Interviewer: How does a small protein grip a surface that combines greasy helical side chains, charged groups and a strand with backbone hydrogen bonds to offer? That is the problem posed by XapR, a DNA-binding transcriptional activator from Lachnospiraceae.

The target sequence is: MRFDVHEGSTFTLKDQLENRIIDLTTLRTPIALNGCETKPLLKESLMAMSIPDSPLLQERSSIPLKELSRQPLILSYRYRKYMLAAFERAGLMCDIYFTCGDARTAMTMAEKGLGIAILPASMQTLSSKLTSCRISGADLTTEILLAWRKEQLPEEIQDFLKMWD

The starting 75-residue minibinder is: MTYREELLEVLKPFEEKGDPASLVYVIIRLFRIMEKHGRNPSLLSGVAFNLKGMSKEELIEALEEIMEELLEADQ

Folding the sequences together gives this model.
């Protein structure tokens, strides 16, 4: 059984895991899970992405969080709360230009020059139009986790998972 | 090996054993293959299984569908 990668699928899978409808799934963070164990499979940075003509990202490999807070940000629903918390911890206010249902939509809007999208670094490979810029002043990451409830996996699988770091 | 070659080889341990541990191994290997070749691991988010309710054949079919999608995305 397989799901789309957009955020609606993530919340559905969380509910199915918690309600014992499925017993093993991969999930992208941020996500709140109850009564579940996880193993990280991949960790990557969130990057600021825009067209090359952007004056703030043009030749820059890094942008400070403070400077980013002054830009028209395009956030997917998954990252909205996470990014707002990061700005708040730094004592910054931001003006979120647009919140999208998924990361692909945010990418498309950034490709049209409408703002700076915040996306996982690996999504750079999906766009020939965007450049990526690291974000300094905060440690902004996203992960893909393998998630399960302990009672739903045989002990030998759990032992196998301990062997794979 | 190339990305395509590694993807085509990744199912062999599962096809030989067909147990849940082999499935978990394949999932972990897919992430490593994608990372090694600079591919987008987001395609592997949201892959879910009901291990108690699926036969070995159904698990193989699910993995083959994932592999087809990964290969199509590479074009």
């Amino acid at each position: 059984m397989r799901f789309d990668v957009h955020e609606g699928s993530t919340f559905t899978l969380k509910d199915q895991l918690e309600n014992r409808i499925i017993d093993l799934t991969t999930l992208r963070t941020p996500i709140a899970l109850n009564g579940c164990e996880t193993k990280p499979l991949l960790k990557e940075s969130l990057m600021a992405m825009s067209i090359p003509d952007s004056p703030l990202l043009q030749e820059r490999s890094s942008i400070p969080l403070k400077e980013l807070s002054r830009q028209p940000l395009i956030l997917s629903y998954r990252y909205r709360k996470y990014m707002l918390a990061a700005f708040e911890r730094a004592g910054l206010m931001c003006d979120i230009y647009f919140t999208c249902g998924d990361a692909r939509t945010a990418m498309t809007m950034a490709e049209k020059g409408l703002g700076i999208a915040i996306l996982p670094a690996s999504m750079q490979t999906l766009s020939s139009k965007l450049t990526s810029c690291r974000i300094s002043g905060a440690d902004l990451t996203t992960e893909i986790l393998l998630a399960w409830r302990k009672e739903q996996l045989p002990e030998e699988i759990q032992d196998f998972l301990k062997m794979w770091d | 090996m190339t990305y395509r070659e590694e993807l085509l080889e990744v199912l062999k341990p599962f096809e030989e054993k067909g147990d849940p541990a082999s499935l978990v191994y394949v999932i972990i290997r897919l992430f490593r293959i994608m990372e090694k070749h600079g591919r987008n691991p987001s395609l592997l988010s949201g892959v879910a299984f009901n291990l108690k309710g699926m036969s070995k054949e159904e698990l193989i079919e699910a993995l083959e569908e994932i592999m087809e999608e990964l290969l199509e995305a590479d074009q």

Designer: The binder lays its second helix against the target's hydrophobic side chains and pairs a short strand with target residues D23 to T26. All structures here are computed, and each substitution's effect is inferred from those predictions rather than measured. Every mutant is compared with the template, the best design so far.

Interviewer: Binder F31, in the second helix, rests against target T26, L41, L42 and I144. What happens to binding with F31M?

Designer: It likely stays put, so the template stands. Methionine keeps L41 and I144 but loses T26 and L42, while binder E35 picks up L42. A flexible hydrophobic chain seems an adequate substitute.

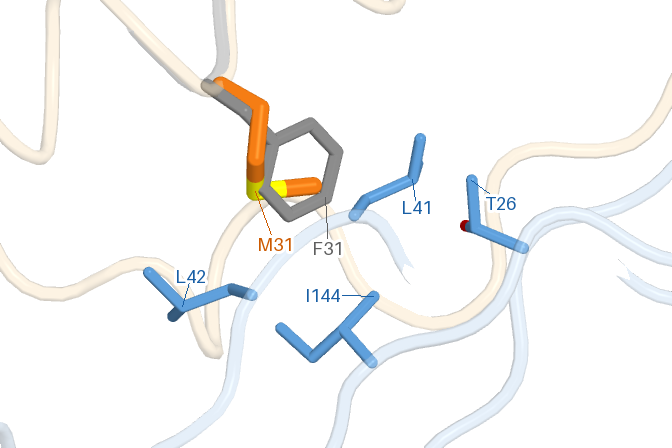
F31M beside target T26, L41, L42 and I144, with the old side chain gray, the new one orange and target residues blue. Dashes in these pictures mark polar contacts in a single prediction; the description keeps to bonds found in a majority of the models.

Interviewer: Binder G46, in the strand, pairs with the backbone of target T26. Binder L51, in the following loop, touches target D23 and hydrogen-bonds to it through its backbone. Does G46I with L51R improve recognition?

Designer: No, predicted recognition worsens greatly, and no reliable bound arrangement emerges. Isoleucine might crowd the strand pairing, or arginine might suit the leucine's place poorly; this mutant cannot separate them.

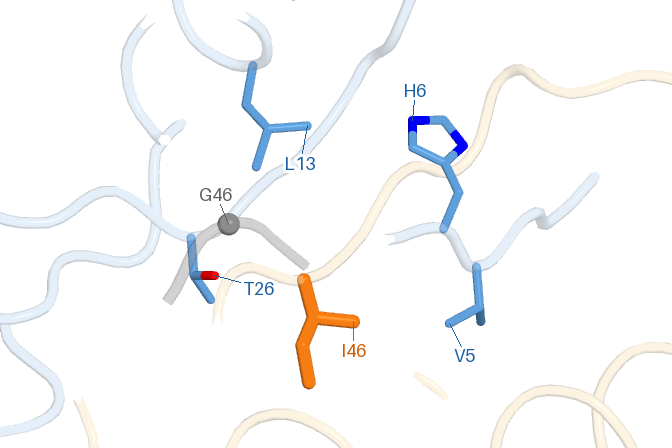
G46I with target V5, H6, L13 and T26.

Interviewer: The backbone of binder strand residue V47 bonds to target T25 and T26, while binder I66, in the third helix, has no lasting target contact. How does V47A with I66M alter the interaction?

Designer: The modelled interaction is diminished. The backbone bonds survive and both new residues reach target F3, but binder Y25 loses target W164 and binder A48 loses target T25. Packing may have shifted unfavorably, through either substitution.

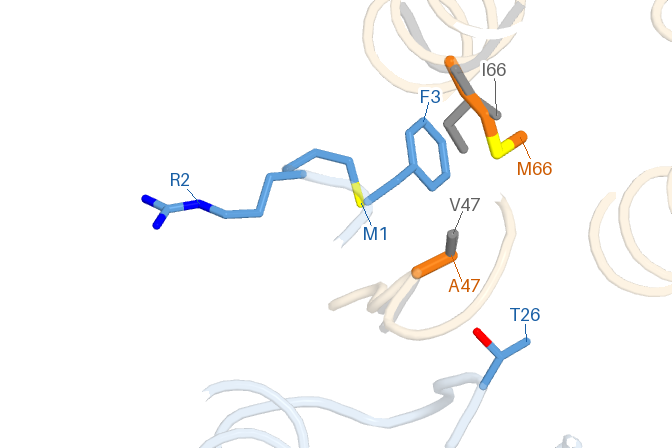
V47A and I66M with target M1, R2, F3 and T26.

Interviewer: Binder A62, in the third helix, only grazes target M1. How does A62I change binding?

Designer: It leaves predicted binding as is. Isoleucine finds no steady partner, and binder Y25 loses target W164 at no evident cost. Position 62 looks peripheral.

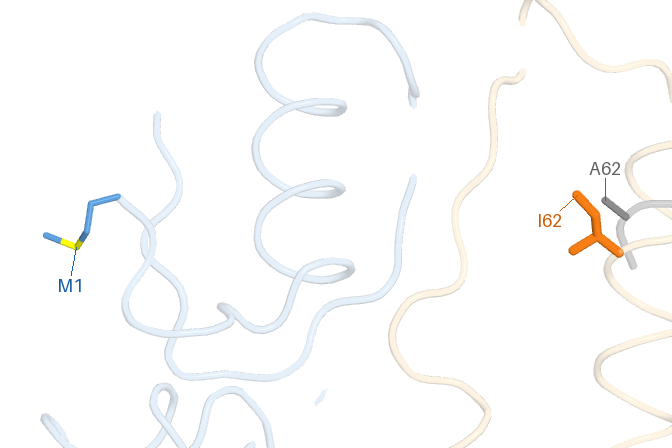
A62I with target M1.

Interviewer: Back to binder L51, which lies against target D23 and bonds to it through the backbone. Would you keep L51E or drop it?

Designer: Drop it; predicted binding suffers badly, leaving no trustworthy placement of the binder. Glutamate may be repelled by D23, but arginine here also belonged to a much poorer mutant, so losing leucine's hydrophobic packing could be the common cause.

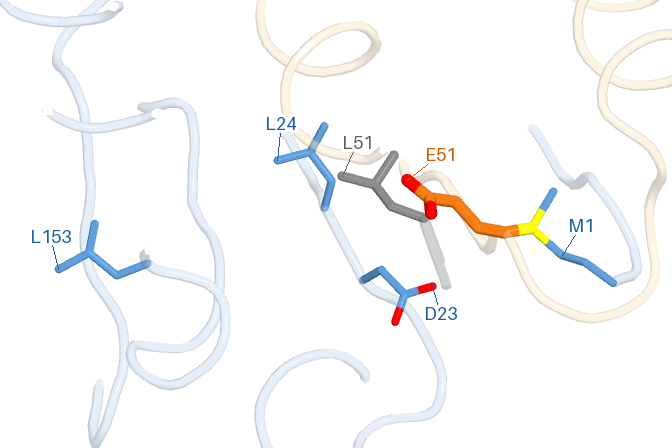
L51E with target M1, D23, L24 and L153.

Interviewer: In the binder's loops, G38 brushes target T125 and the K52 backbone bonds to target D23. How does binding shift, if at all, with G38Q and K52R?

Designer: It isn't predicted to shift. Q38 still only brushes T125. R52 keeps the backbone bond and adds a salt bridge to D23, while binder A62 and E65 engage target R2. However, R52 also sits near target R20 and R149, whose positive charges may cancel the gains.

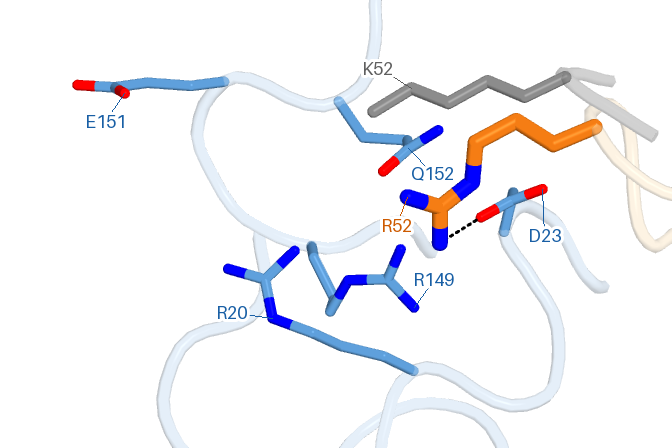
K52R with target R20, D23, R149, E151 and Q152.

Interviewer: The template still has F31 against target T26, L41, L42 and I144. What happens with F31V?

Designer: Binding is expected to stay put. Valine holds L41 and L42 but gives up T26 and I144, and binder E35 again reaches L42. As with methionine, partial hydrophobic coverage appears sufficient.

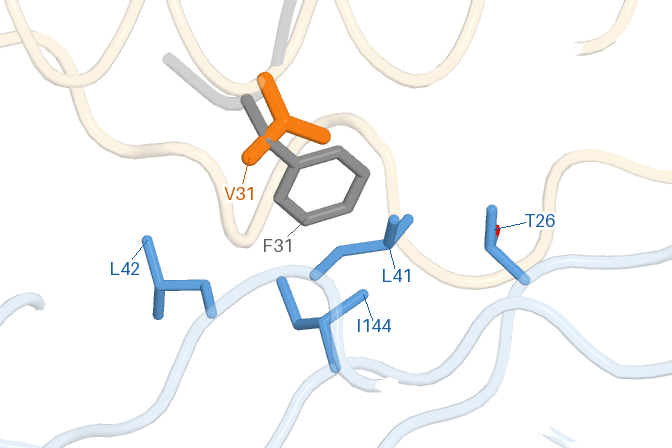
F31V with target T26, L41, L42 and I144.

Interviewer: In the binder's second helix, A21 scarcely reaches target I157 and F160, and I28 leans on target W164. Does A21I with I28R confer improved recognition?

Designer: Yes, predicted recognition improves, and this becomes the template. I21 settles against I157 and F160, while binder R28 keeps W164 and forms a salt bridge with target D165. Binder V24 replaces Y25 on W164, and binder I27 and P41 gain target L41 and I144, respectively. Fuller packing and the charge pair could both help, but neither substitution is isolated.

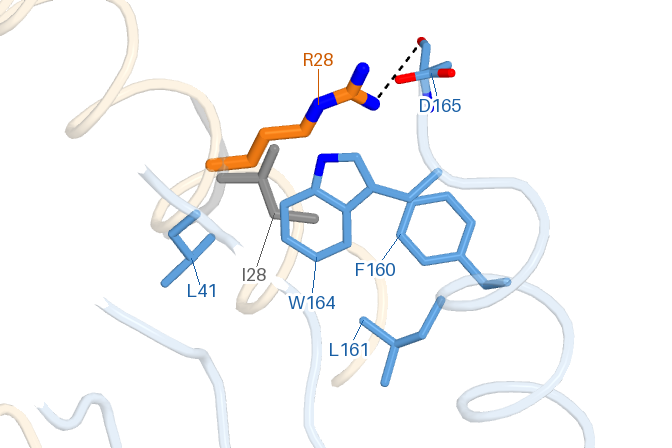
I28R with target L41, F160, L161, W164 and D165.

Interviewer: Binder V47 holds target T25 and T26 through its backbone. How does V47Q alter the interaction?

Designer: It leaves the computed interaction essentially unaltered, so valine stays. Glutamine preserves those bonds, which need no particular side chain. A few contacts elsewhere slip, including binder F31 with target T26, while binder S45 gains target I144.

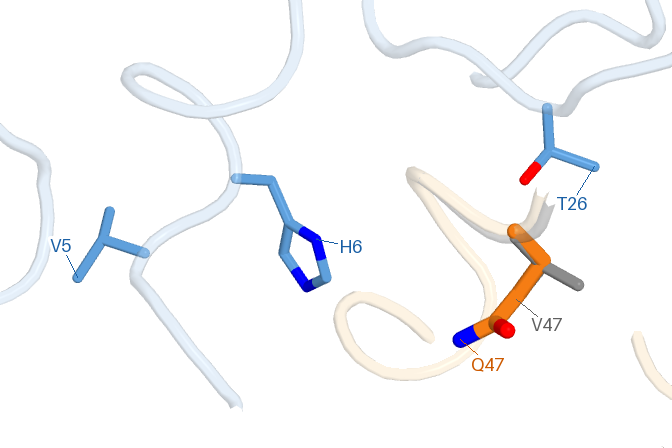
V47Q with target V5, H6 and T26.

Interviewer: Binder L51 now touches target L24 as well as D23, and binder E65, in the third helix, skims target F3. Briefly, how does L51P with E65R change binding?

Designer: It severely erodes predicted binding, and the complex is too uncertain to read contacts from. Proline lacks the amide hydrogen that a backbone bond to D23 probably needs, and it constrains the loop. That fits the other L51 mutants, although E65R may contribute.

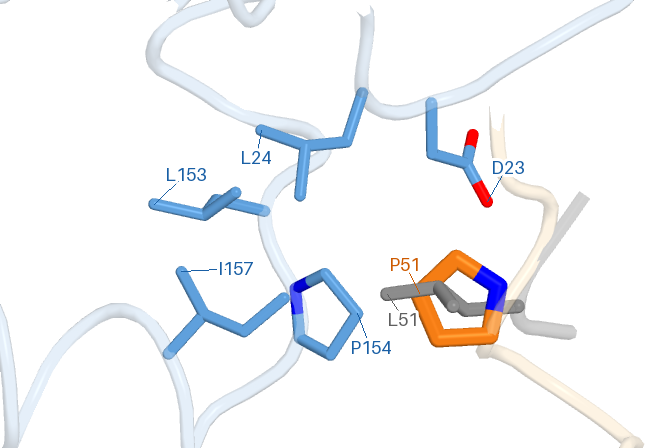
L51P with target D23, L24, L153, P154 and I157.

Interviewer: Binder loop residue N40 hydrogen-bonds to target S122 and touches L126, while binder V47 pairs with the target strand. Would you keep N40M with V47N?

Designer: Drop it; modelled binding suffers greatly. M40 retains L126 but loses the S122 bond. N47 keeps its backbone bonds, yet binder I27, P41 and A48 each lose packing, despite gains at V24 and E35. The missing hydrogen bond or asparagine's weak preference for strands could be responsible. Polarity alone at 47 is a poor explanation, since glutamine is tolerated.

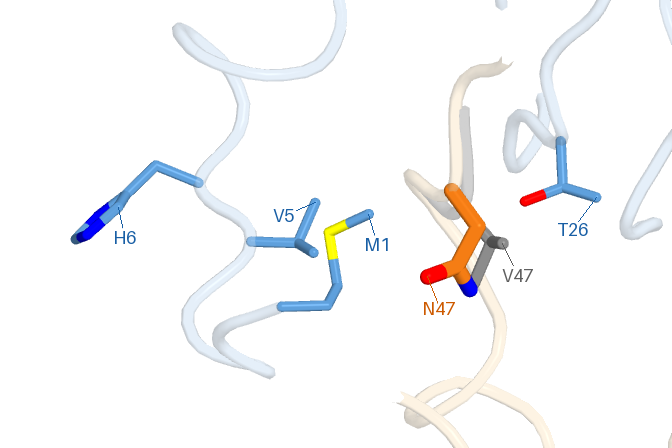
V47N with target M1, V5, H6 and T26.

Interviewer: Consider binder F31 again, on target T26, L41, L42 and I144. Can you tell me how binding shifts with F31N?

Designer: It shifts sharply downward in the prediction, with no dependable docking. Since methionine and valine are tolerated in the starting design, this patch probably needs a nonpolar partner more than an aromatic ring. Asparagine would bury an amide among largely greasy groups.

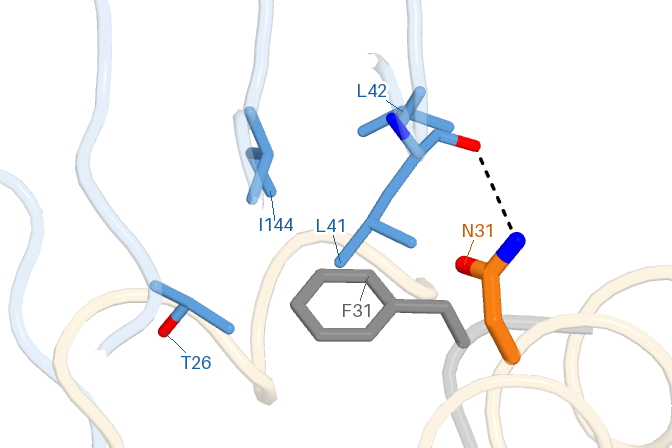
F31N with target T26, L41, L42 and I144.

Interviewer: Binder V24, in the second helix, contacts target F160 and W164, and binder loop residue M54 contacts target M1. What happens with V24L and M54L?

Designer: Predicted binding holds steady, and so does the template. Leucine at 24 adds target L161, while leucine at 54 lets go of M1. Binder K52 gains a bond to target Q152, but binder I21 loses target I157. The gains and losses may balance.

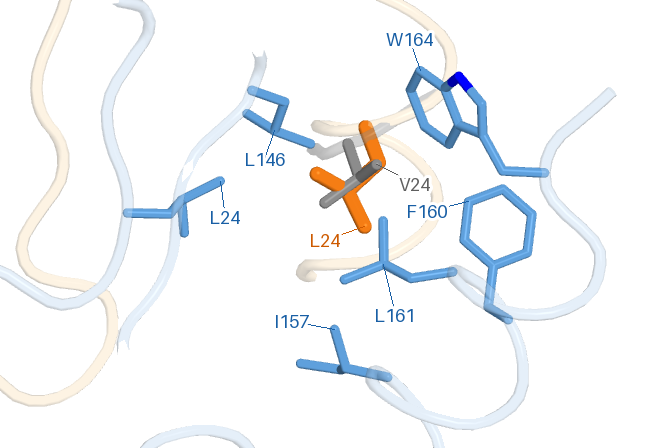
V24L with target L24, L146, I157, F160, L161 and W164.

Interviewer: With binder V24 still on target F160 and W164, and binder loop residue R39 just brushing target S122, does V24W with R39V improve recognition?

Designer: No, recognition is predicted to be far worse. Tryptophan reaches target L146, W148 and L161 but abandons F160 and W164, and V39 has no stable contact. The large ring may fit poorly where valine and leucine sit comfortably, though R39V cannot be excluded.

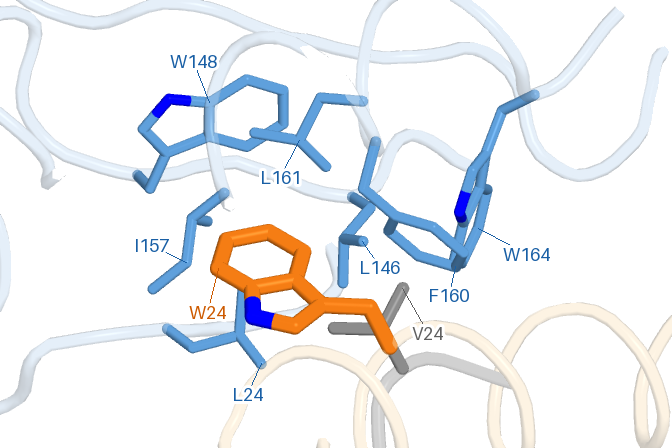
V24W with target L146, W148, F160, L161 and W164.

Interviewer: Binder S45, in the loop before the strand, hydrogen-bonds to the backbone of target R28. How does S45E alter the interaction?

Designer: The predicted interaction is enhanced, making this the template. Glutamate lies against target R28 and I144 and forms a salt bridge with that arginine, so complementary charge and added packing are the likely reasons. Binder N40 also gains a bond to the backbone of target S122. The improvement comes despite losses, including the bond from binder S42 to target R28 and the bridge from binder R28 to target D165.

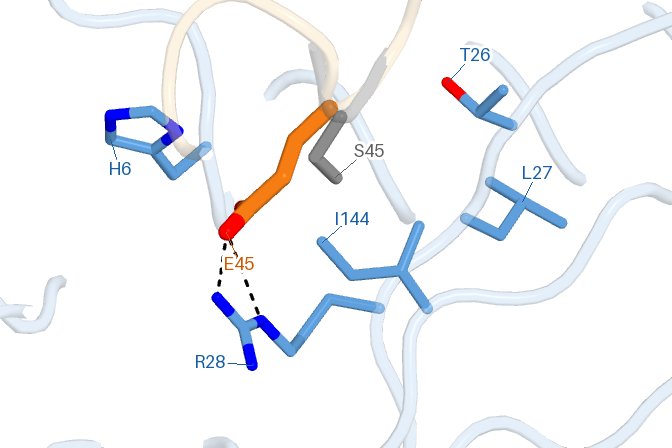
S45E with target H6, T26, L27, R28 and I144.

Interviewer: Binder loop residue S42 now lacks a steady partner, and F31 still covers target T26, L41, L42 and I144. In short, how does F31M with S42D change binding?

Designer: It erodes expected binding. M31 loses T26, binder I27 loses target L41, and D42 makes only glancing contacts, including with target R28. Thinner packing may matter, but F31M alone is neutral in the starting design, so the cause could be S42D, the combination or the changed template.

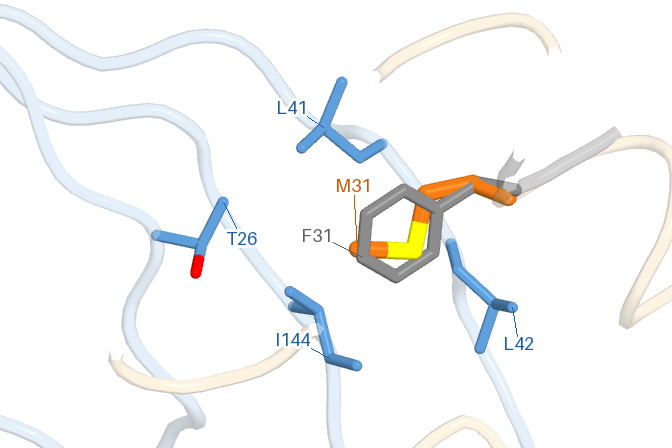
F31M with target T26, L41, L42 and I144.

Interviewer: Binder P20, in the second helix, sits against target I157, and binder S42 remains unpartnered. Would you keep P20A with S42D?

Designer: Either way; predicted binding doesn't shift, so the template stays. A20 keeps I157, and D42 forms a salt bridge with target R28. Binder E45 gains a bridge to target R78 but loses target I144. The new charge pairs may only repay the lost packing and the cost of shedding water.

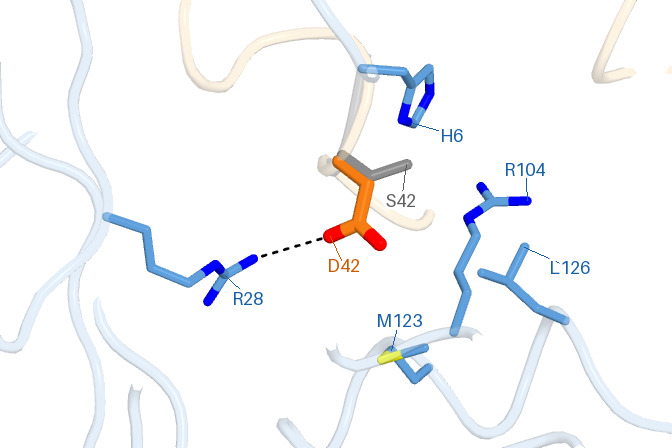
S42D with target H6, R28, R104, M123 and L126.

Interviewer: Which design comes out best overall?

Designer: The one carrying A21I, I28R and S45E. It is predicted to bind far better than the starting design, with a confidently modelled interface.

Its sequence is: MTYREELLEVLKPFEEKGDPISLVYVIRRLFRIMEKHGRNPSLLEGVAFNLKGMSKEELIEALEEIMEELLEADQ

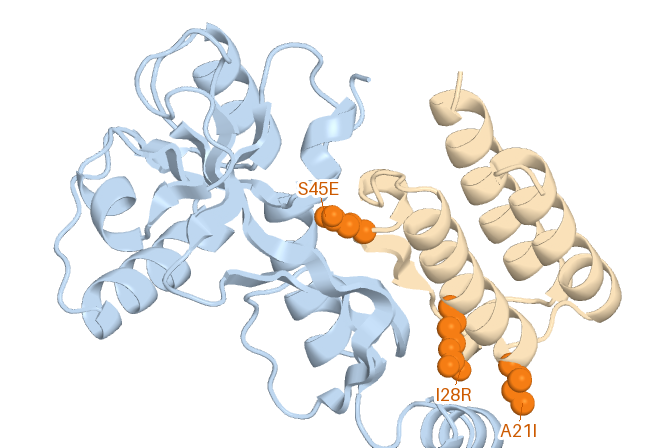
The final complex, with the target pale blue, the binder pale orange and the side chains changed by A21I, I28R and S45E as orange spheres.

Interviewer: So what does this target want from a binder?

Designer: The predictions favor a helix with a hydrophobic face, where binder positions 20, 21, 24 and 25 cover target I157, F160 and W164. Isoleucine at 21 and arginine at 28 are favored as a pair, although the arginine's salt bridge does not persist. Position 24 suits a moderate aliphatic side chain, and position 31 needs a nonpolar one against the patch around target L41.

They also favor backbone pairing of binder residues 46 to 49 with target D23 to T26. On one side of that strand, binder E45 meets target R28 and binder N40 bonds to target S122; on the other, binder L51 lies against target D23 and L24.

They disfavor asparagine at 31 and glutamate at 51. Paired substitutions also cast suspicion on arginine or proline at 51, bulk at 46, tryptophan at 24, methionine at 40, and alanine or asparagine at 47. Extra salt bridges do not reliably improve predicted binding, so weigh each against nearby like charges and any packing it displaces.